# Substitutions in a minibinder against an Imm50 family immunity protein

The target is an Imm50 family immunity protein from Rhodococcus.

Target sequence: MSWMDVLLDNRALRAVFGEVDPSLDDVDIHEVRLERDGGSLFLRLDLAEFPAVPPKKWVAQEANTVQIELELSSIHSLSIEGWGTERGARLGIQRNSNGLIELTCLNVPTITATGEWLSLRMMRAHKSLAR

Starting binder sequence: RRYRVDPAFLERLRALMRALNGDPDDPDAPPRWKTRYRRPGERRSVELEILKQADPEHVLRVMLERTGVPIEVFVYDPERGEWVDAGVVEP

The predicted pose of the binder on its target:
Amino acid sequence: MSWMDVLLDNRALRAVFGEVDPSLDDVDIHEVRLERDGGSLFLRLDLAEFPAVPPKKWVAQEANTVQIELELSSIHSLSIEGWGTERGARLGIQRNSNGLIELTCLNVPTITATGEWLSLRMMRAHKSLAR
Amino acid sequence: RRYRVDPAFLERLRALMRALNGDPDDPDAPPRWKTRYRRPGERRSVELEILKQADPEHVLRVMLERTGVPIEVFVYDPERGEWVDAGVVEP
């Protein structure tokens, strides 16, 4: 199914994107953060797609880019390799046969992680000139 | 098979959330809230702070379905700078 069905609650994203599932195939990861307490991995990233009918607040801001922060909680396994300034990462998010959530990033950084919960922690819009 | 969150608990939780305004400059802003649970035999609790736009009924139901254990609920009181105990949802 959609990676959005893996989220603990996808209502905030659905309110913005409707029935469209924004792609994770070409996202710009700005921050990878590990919190030892709670065992969490945070990813802050720009989505490749902007909603067709954006909130009026975002139109007023002249926004063209949606930024989100995802939290993978109760990590069971984690591997991170590489870091750089290259843009365009490919994220994969799915629930495996054990009921754990698998999160992968195939570019730089390369990430492989499993955890118990995936949560949306932030969603905001901004204007990116690189678009 | 499927868990149902006690409607009376949800009513009390929503009332507490309304009473504990999360932004003094925006009295309609929903408060910060979090959940905590511990599986039998485990030493550590798991805490999840929940996005304020999330639906409490949906979140608590999913968590009950996947954990099968009681879920503690807390709402942040910004004036006291403390988490208020909102109770426990039982499976």

All structures and binding outcomes described here are computed predictions, and none has been measured.

## Round 1

Aspartate in place of the binder's Gln53 is predicted to disfavor complex formation. This loop glutamine only grazes target Arg11, and the shorter, negatively charged aspartate makes no lasting contact. So small a loss hardly explains the result. The starting design stays.

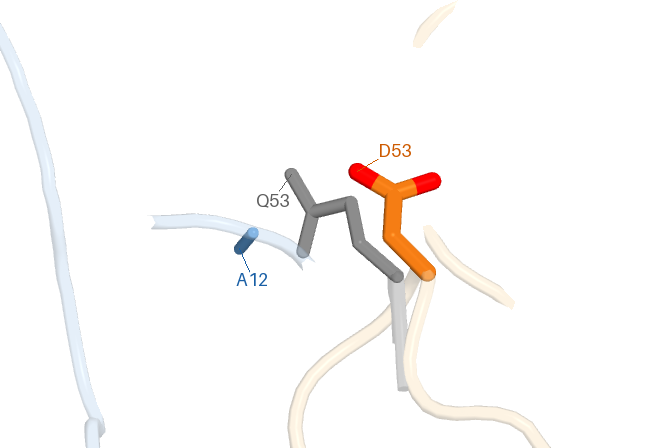
Aspartate in place of Gln53 near target Ala12, with the old side chain gray, the new one orange and target residues blue. Throughout, dashed lines are the polar contacts of just the one model drawn; only those that persist from model to model count as bonds in the text.

## Round 2

The binder with glutamate in place of Tyr37 is predicted to grip the target far less tightly. From the first strand, tyrosine both hydrogen-bonds to target Trp117 and lies against it. Glutamate keeps only a hydrogen bond, suggesting that the aromatic packing matters. Binder Arg39 also loses its salt bridge to target Glu116. Tyrosine stays.

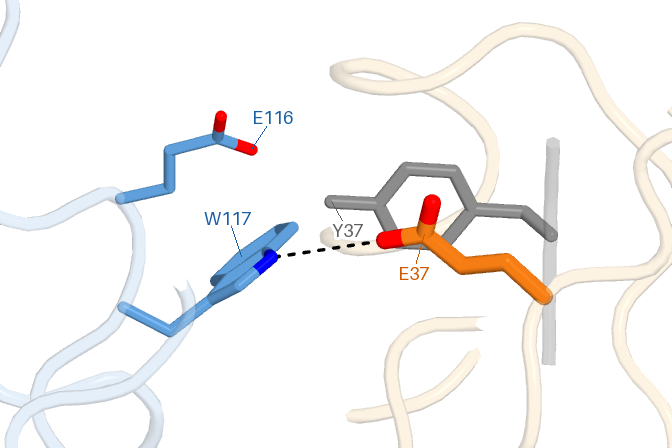
Glutamate in place of Tyr37, with target Glu116 and Trp117.

## Round 3

For isoleucine in place of Ala54, the computed verdict is detrimental. Either loop residue touches target Asp9, but with isoleucine, binder Asp55 loses its backbone hydrogen bond to that residue, and binder Glu49 its salt bridge to target Arg121. Despite new contacts elsewhere, the added bulk may unseat the loop. Alanine is retained.

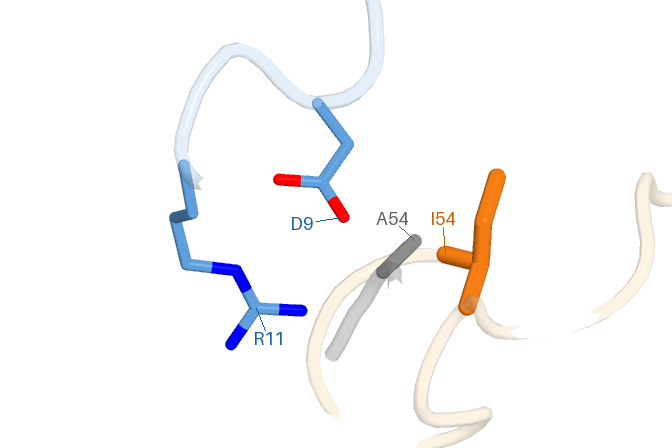
Isoleucine in place of Ala54, with target Asp9 and Arg11.

## Round 4

Introducing phenylalanine in place of His58 greatly decreases predicted affinity. The histidine, in the binder's second helix, hydrogen-bonds to the backbone of target Leu8. Phenylalanine rests against target Asp9 and Arg11, but its ring has no polar atom to make that bond, a plausible cause of the drop. The substitution is discarded.

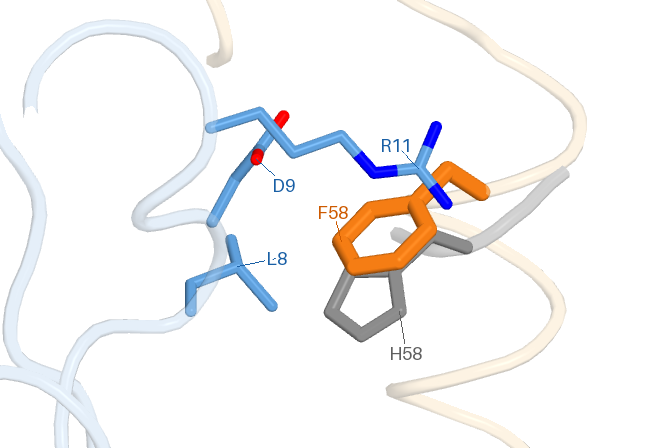
Phenylalanine in place of His58, with target Leu8, Asp9 and Arg11.

## Round 5

With leucine in place of Tyr76, predicted affinity turns out higher. Neither residue at this third-strand position holds a contact with the target, so the effect is presumably indirect. Elsewhere, binder Asp26 gains a salt bridge to target Lys57, and binder Pro27 settles against target Pro55 and Lys57. This becomes the best design so far.

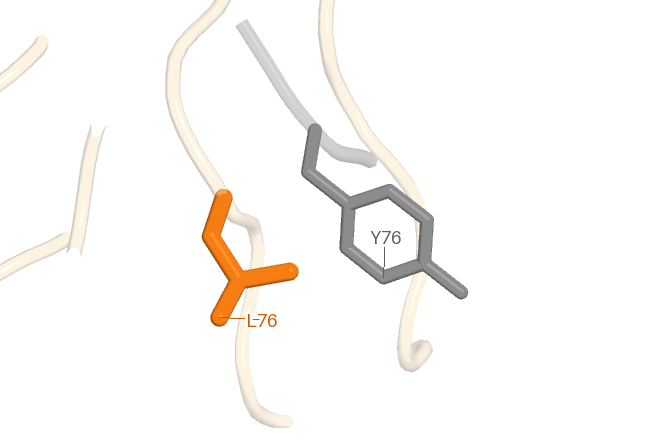
Leucine in place of Tyr76, with no target residue near enough to draw.

## Round 6

Phenylalanine in place of Gln53 is expected to disfavor complex formation. In the best design so far, the glutamine rests on target Ala12. The ring keeps that contact and reaches target Leu120 through Met123, but binder Asp26 and Pro27 lose their new contacts. The local gain apparently fails to repay that loss, and glutamine stays.

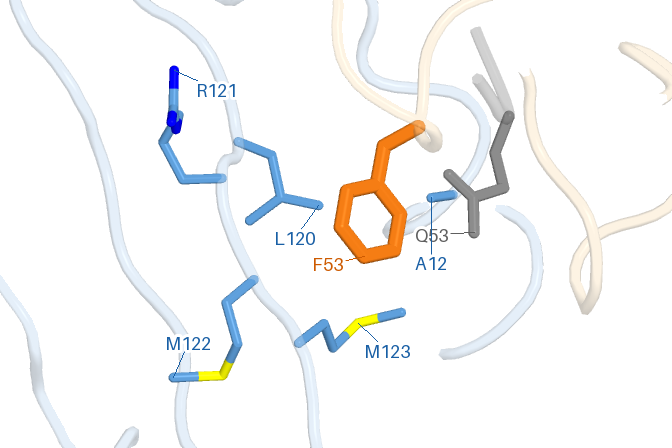
Phenylalanine in place of Gln53, with the old binder overlaid on the new pose, beside target Ala12 and Leu120 through Met123.

## Round 7

With phenylalanine in place of His58, now alongside Leu76, the modelled binder grips the target far less tightly. The hydrogen bond to the backbone of target Leu8 again disappears, leaving packing on target Asp9, and binder Asp26 and Pro27 release target Lys57. The repeat strengthens the case for histidine's polar ring, which is kept.

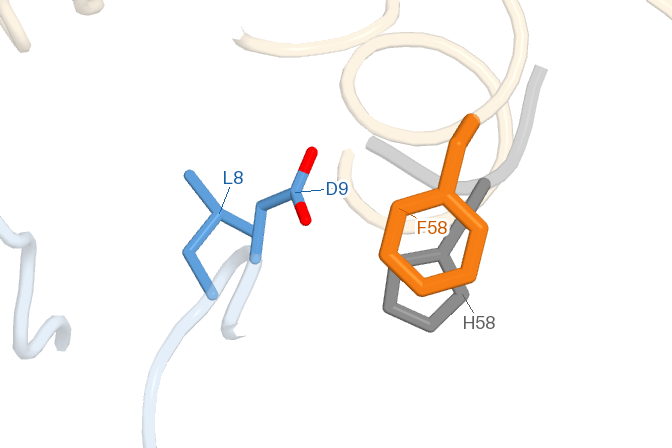
Phenylalanine in place of His58, with target Leu8 and Asp9.

## Round 8

The predicted verdict on methionine in place of Ala54 is strongly detrimental. The long side chain touches target Asp9 just as alanine does, while binder Asp26 and Pro27 lose their hold around target Lys57. As with isoleucine, the position seems to have little room for bulk, and alanine remains.

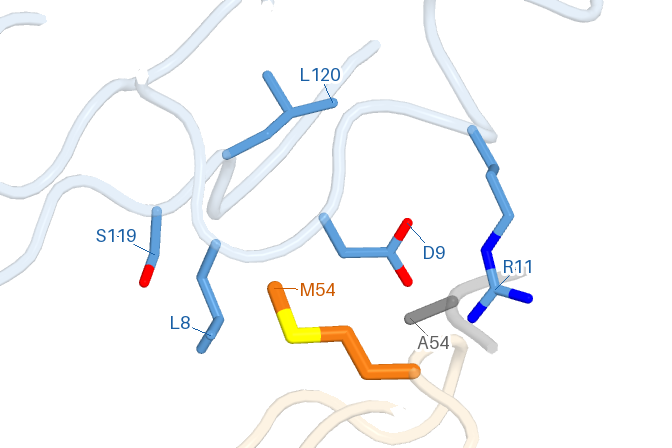
Methionine in place of Ala54, with target Leu8, Asp9, Arg11, Ser119 and Leu120.

## Round 9

Introducing glutamate in place of Leu48, leucine in place of Ile50 and glutamate in place of Arg66 decreases predicted affinity. On the binder's second strand, Glu48 hydrogen-bonds to target Ser73 and Ser119 but approaches the like charge of target Glu71, while binder Leu50 sits more firmly against target Leu8. In the second helix, binder Glu66 removes a positive charge from beside target Arg95.

One repulsion may have been traded for another, but no single substitution can be blamed. All three are dropped.

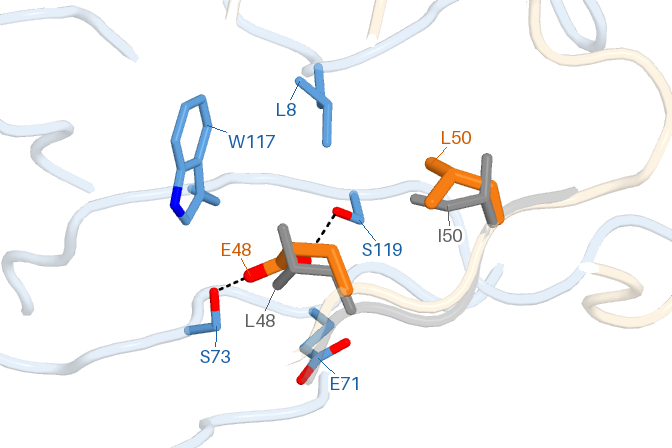
Glutamate in place of Leu48 and leucine in place of Ile50, with target Leu8, Glu71, Ser73, Trp117 and Ser119.

## Round 10

Computed affinity with tyrosine in place of Gln53 comes out lower. Tyrosine meets target Ala12 as glutamine does, but binder Asp26 and Pro27 lose the same contacts as with phenylalanine. An aromatic ring here may alter how the binder sits. Glutamine is retained.

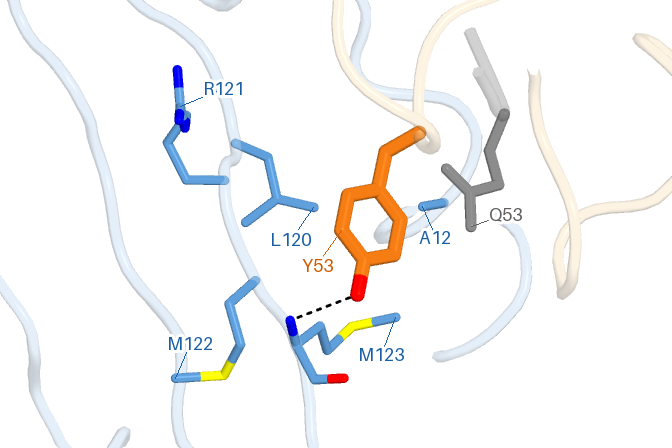
Tyrosine in place of Gln53, with the old binder overlaid on the new pose, beside target Ala12 and Leu120 through Met123.

## Round 11

Valine in place of Ile50 is predicted to disfavor complex formation strongly. Isoleucine only brushes target Leu8, and valine, one carbon smaller, has no stable target contact. Binder Asp28 also loses its contacts with target Trp58 and Arg124. Isoleucine may support the binder's own packing, though the contacts do not establish this. It stays.

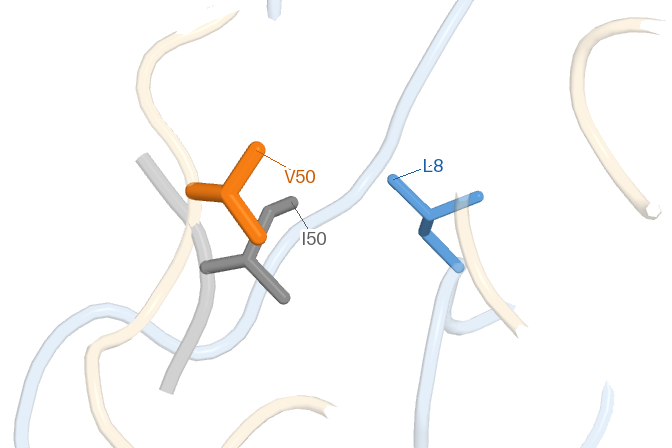
Valine in place of Ile50, with target Leu8.

## Round 12

The binder with serine in place of Asp28 is expected to grip the target less tightly. This loop aspartate forms a salt bridge with target Lys57, hydrogen-bonds to target Trp58 and leans on target Arg124. Short, neutral serine does none of this and merely skims target Met123. The carboxylate appears to anchor the loop, and it is kept.

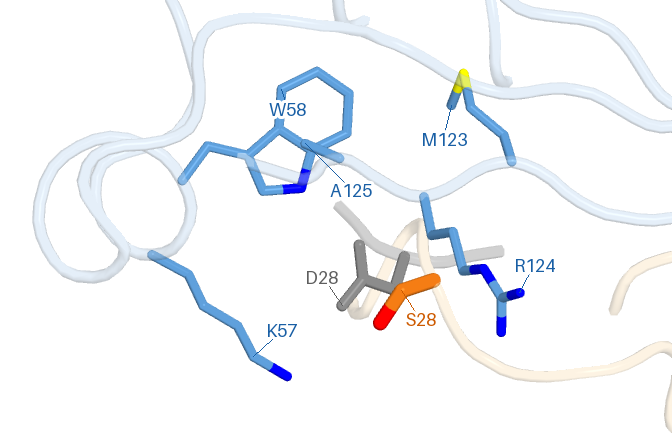
Serine in place of Asp28, with target Lys57, Trp58, Met123 and Arg124.

## Round 13

For leucine in place of Arg39, the computed verdict is beneficial. The loop arginine forms a salt bridge with target Glu116, whereas leucine has no persistent partner on the target. The contacts do not explain the gain, but they suggest that this bridge is dispensable. Leu39 joins Leu76 in the best design so far.

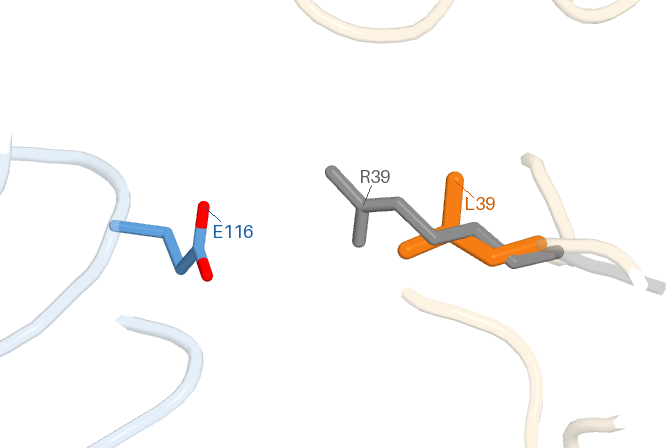
Leucine in place of Arg39, with target Glu116.

## Round 14

Introducing arginine in place of Pro30 sharply decreases predicted affinity. Neither loop residue steadily touches the target, yet the binder shifts position. Its Asp55 gains a salt bridge to target Arg11, while its Asp26 and Pro27 let go of target Lys57. Proline's rigidity may help position the loop in this sequence. The substitution is set aside.

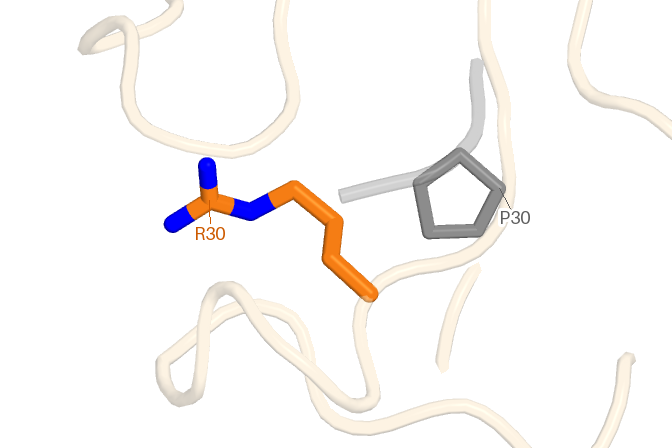
Arginine in place of Pro30, with the old binder overlaid on the new pose and no target residue near enough to draw.

## Round 15

With leucine in place of Val5, aspartate in place of Pro24 and arginine in place of Pro30, predicted affinity turns out higher. All three lie in loops, where the old residues make no lasting target contact. Of the new ones, only Arg30 reaches the target, glancing off its Arg121.

Because arginine alone fares so poorly, one or both companions appear to change its effect, although the contacts do not show how. All three are carried forward.

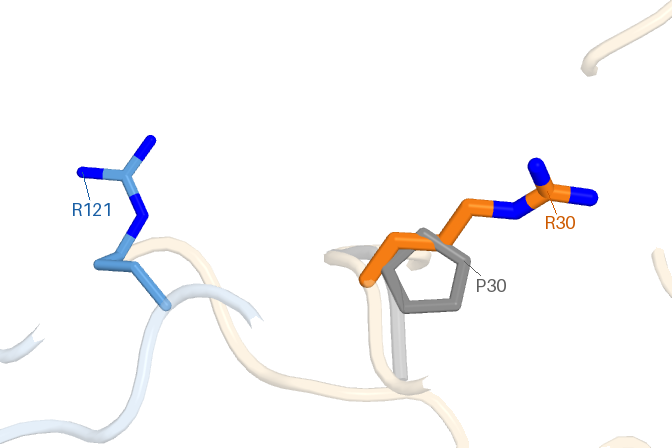
Arginine in place of Pro30, with target Arg121.

## Round 16

Glutamate in place of Asp28, tyrosine in place of Leu51 and valine in place of Ala54 are together predicted to disfavor complex formation strongly. Binder Glu28 keeps the salt bridge to target Lys57 but trades the hydrogen bond to target Trp58 for one to the backbone of target Ala125. On the second strand, binder Tyr51 retains leucine's contacts with target Leu120 and Arg121 and adds target Ala12 and Met122.

Binder Val54, however, leaves target Asp9, and binder Asp55 loses its backbone hydrogen bond there. This fits the earlier trouble with bulk at position 54 without isolating it. None is kept.

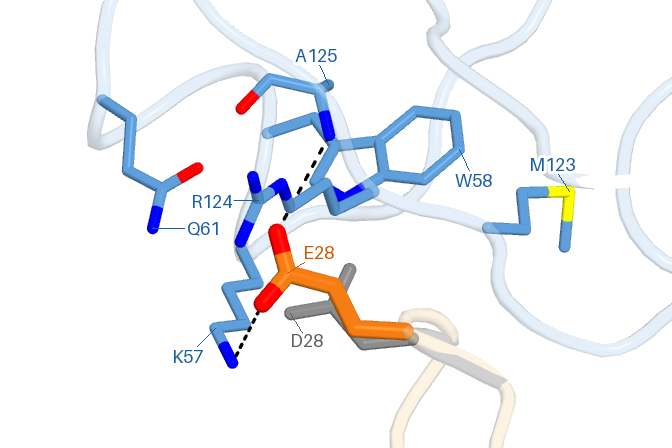
Glutamate in place of Asp28, with target Lys57, Trp58, Arg124 and Ala125.

## Round 17

With tryptophan in place of Leu48, leucine in place of Val62 and tryptophan in place of Thr67, the modelled binder grips the target less tightly. Binder Trp48 keeps the contact with target Trp117 and adds target Leu8. In the second helix, binder position 62 switches from target Leu8 to target Trp117, while position 67 still makes only glancing contacts.

Binder Tyr37 loses both its hydrogen bond and its packing with target Trp117, so the larger side chains may collectively crowd it out. The set is discarded.

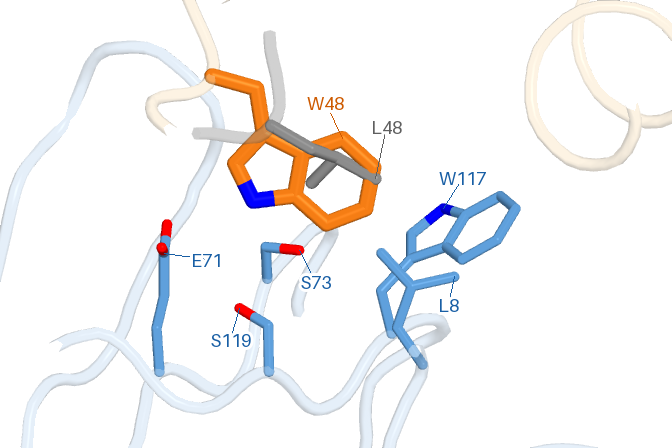
Tryptophan in place of Leu48, with target Leu8, Glu71, Ser73, Trp117 and Ser119.

## Round 18

For isoleucine in place of Pro27, the computed verdict is inconsequential. Both nonpolar side chains nestle against target Pro55, Lys57 and Trp58, and isoleucine also reaches target Val16. Binder Arg44 gains a salt bridge to target Asp37, but these additions bring no clear advantage, so proline stays.

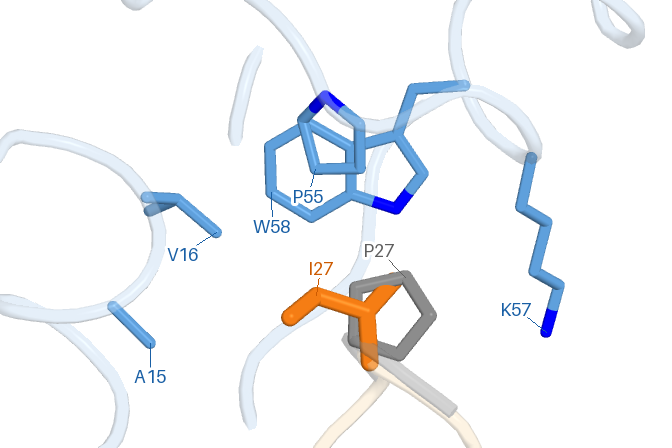
Isoleucine in place of Pro27, with target Val16, Pro55, Lys57 and Trp58.

## The final design

The best design overall comes from round 15 and is predicted to bind far better than the start. It carries Leu5, Asp24, Arg30, Leu39 and Leu76. None makes substantial target contact, so their benefit is probably indirect.

Final binder sequence: RRYRLDPAFLERLRALMRALNGDDDDPDARPRWKTRYRLPGERRSVELEILKQADPEHVLRVMLERTGVPIEVFVLDPERGEWVDAGVVEP

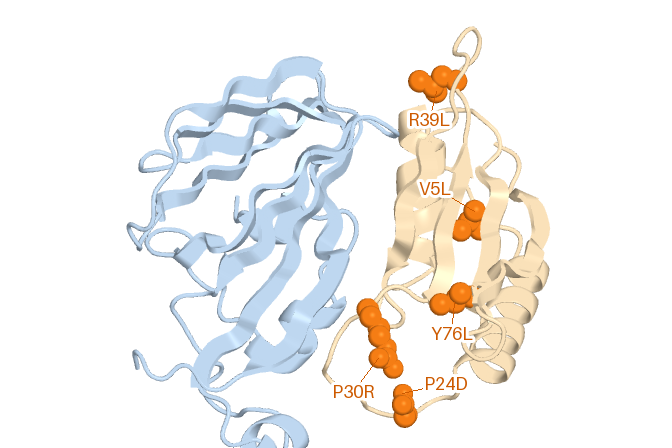
The final complex, with the target pale blue, the binder pale orange and side chains that differ from the start as orange spheres.

## What this target wants from a binder

Around target Trp117, the predictions favor a hydrogen-bonding aromatic at binder position 37, accompanied by the binder's nonpolar Leu48 and Met63. At target Leu8 and Asp9, they favor a small alanine at binder position 54 and a hydrogen-bonding histidine at 58, supported by binder Asp55, Val59 and Val62. Binder Glu49 and Leu51 supply charge pairing and packing at target Arg121. Near target Lys57 and Trp58, the favored loop has aspartates at binder positions 26 and 28, with proline or isoleucine between them, while binder Ala29 pairs its backbone with that of target Met123.

In the binder, the predictions argue against enlarging Ala54, shortening Ile50, removing the carboxylate of Asp28, or placing glutamate at 37, phenylalanine at 58, or aspartate or an aromatic ring at 53. They also disfavor several bulky additions together around target Trp117, and they favor arginine at binder position 30 only in the design that also carries Leu5 and Asp24.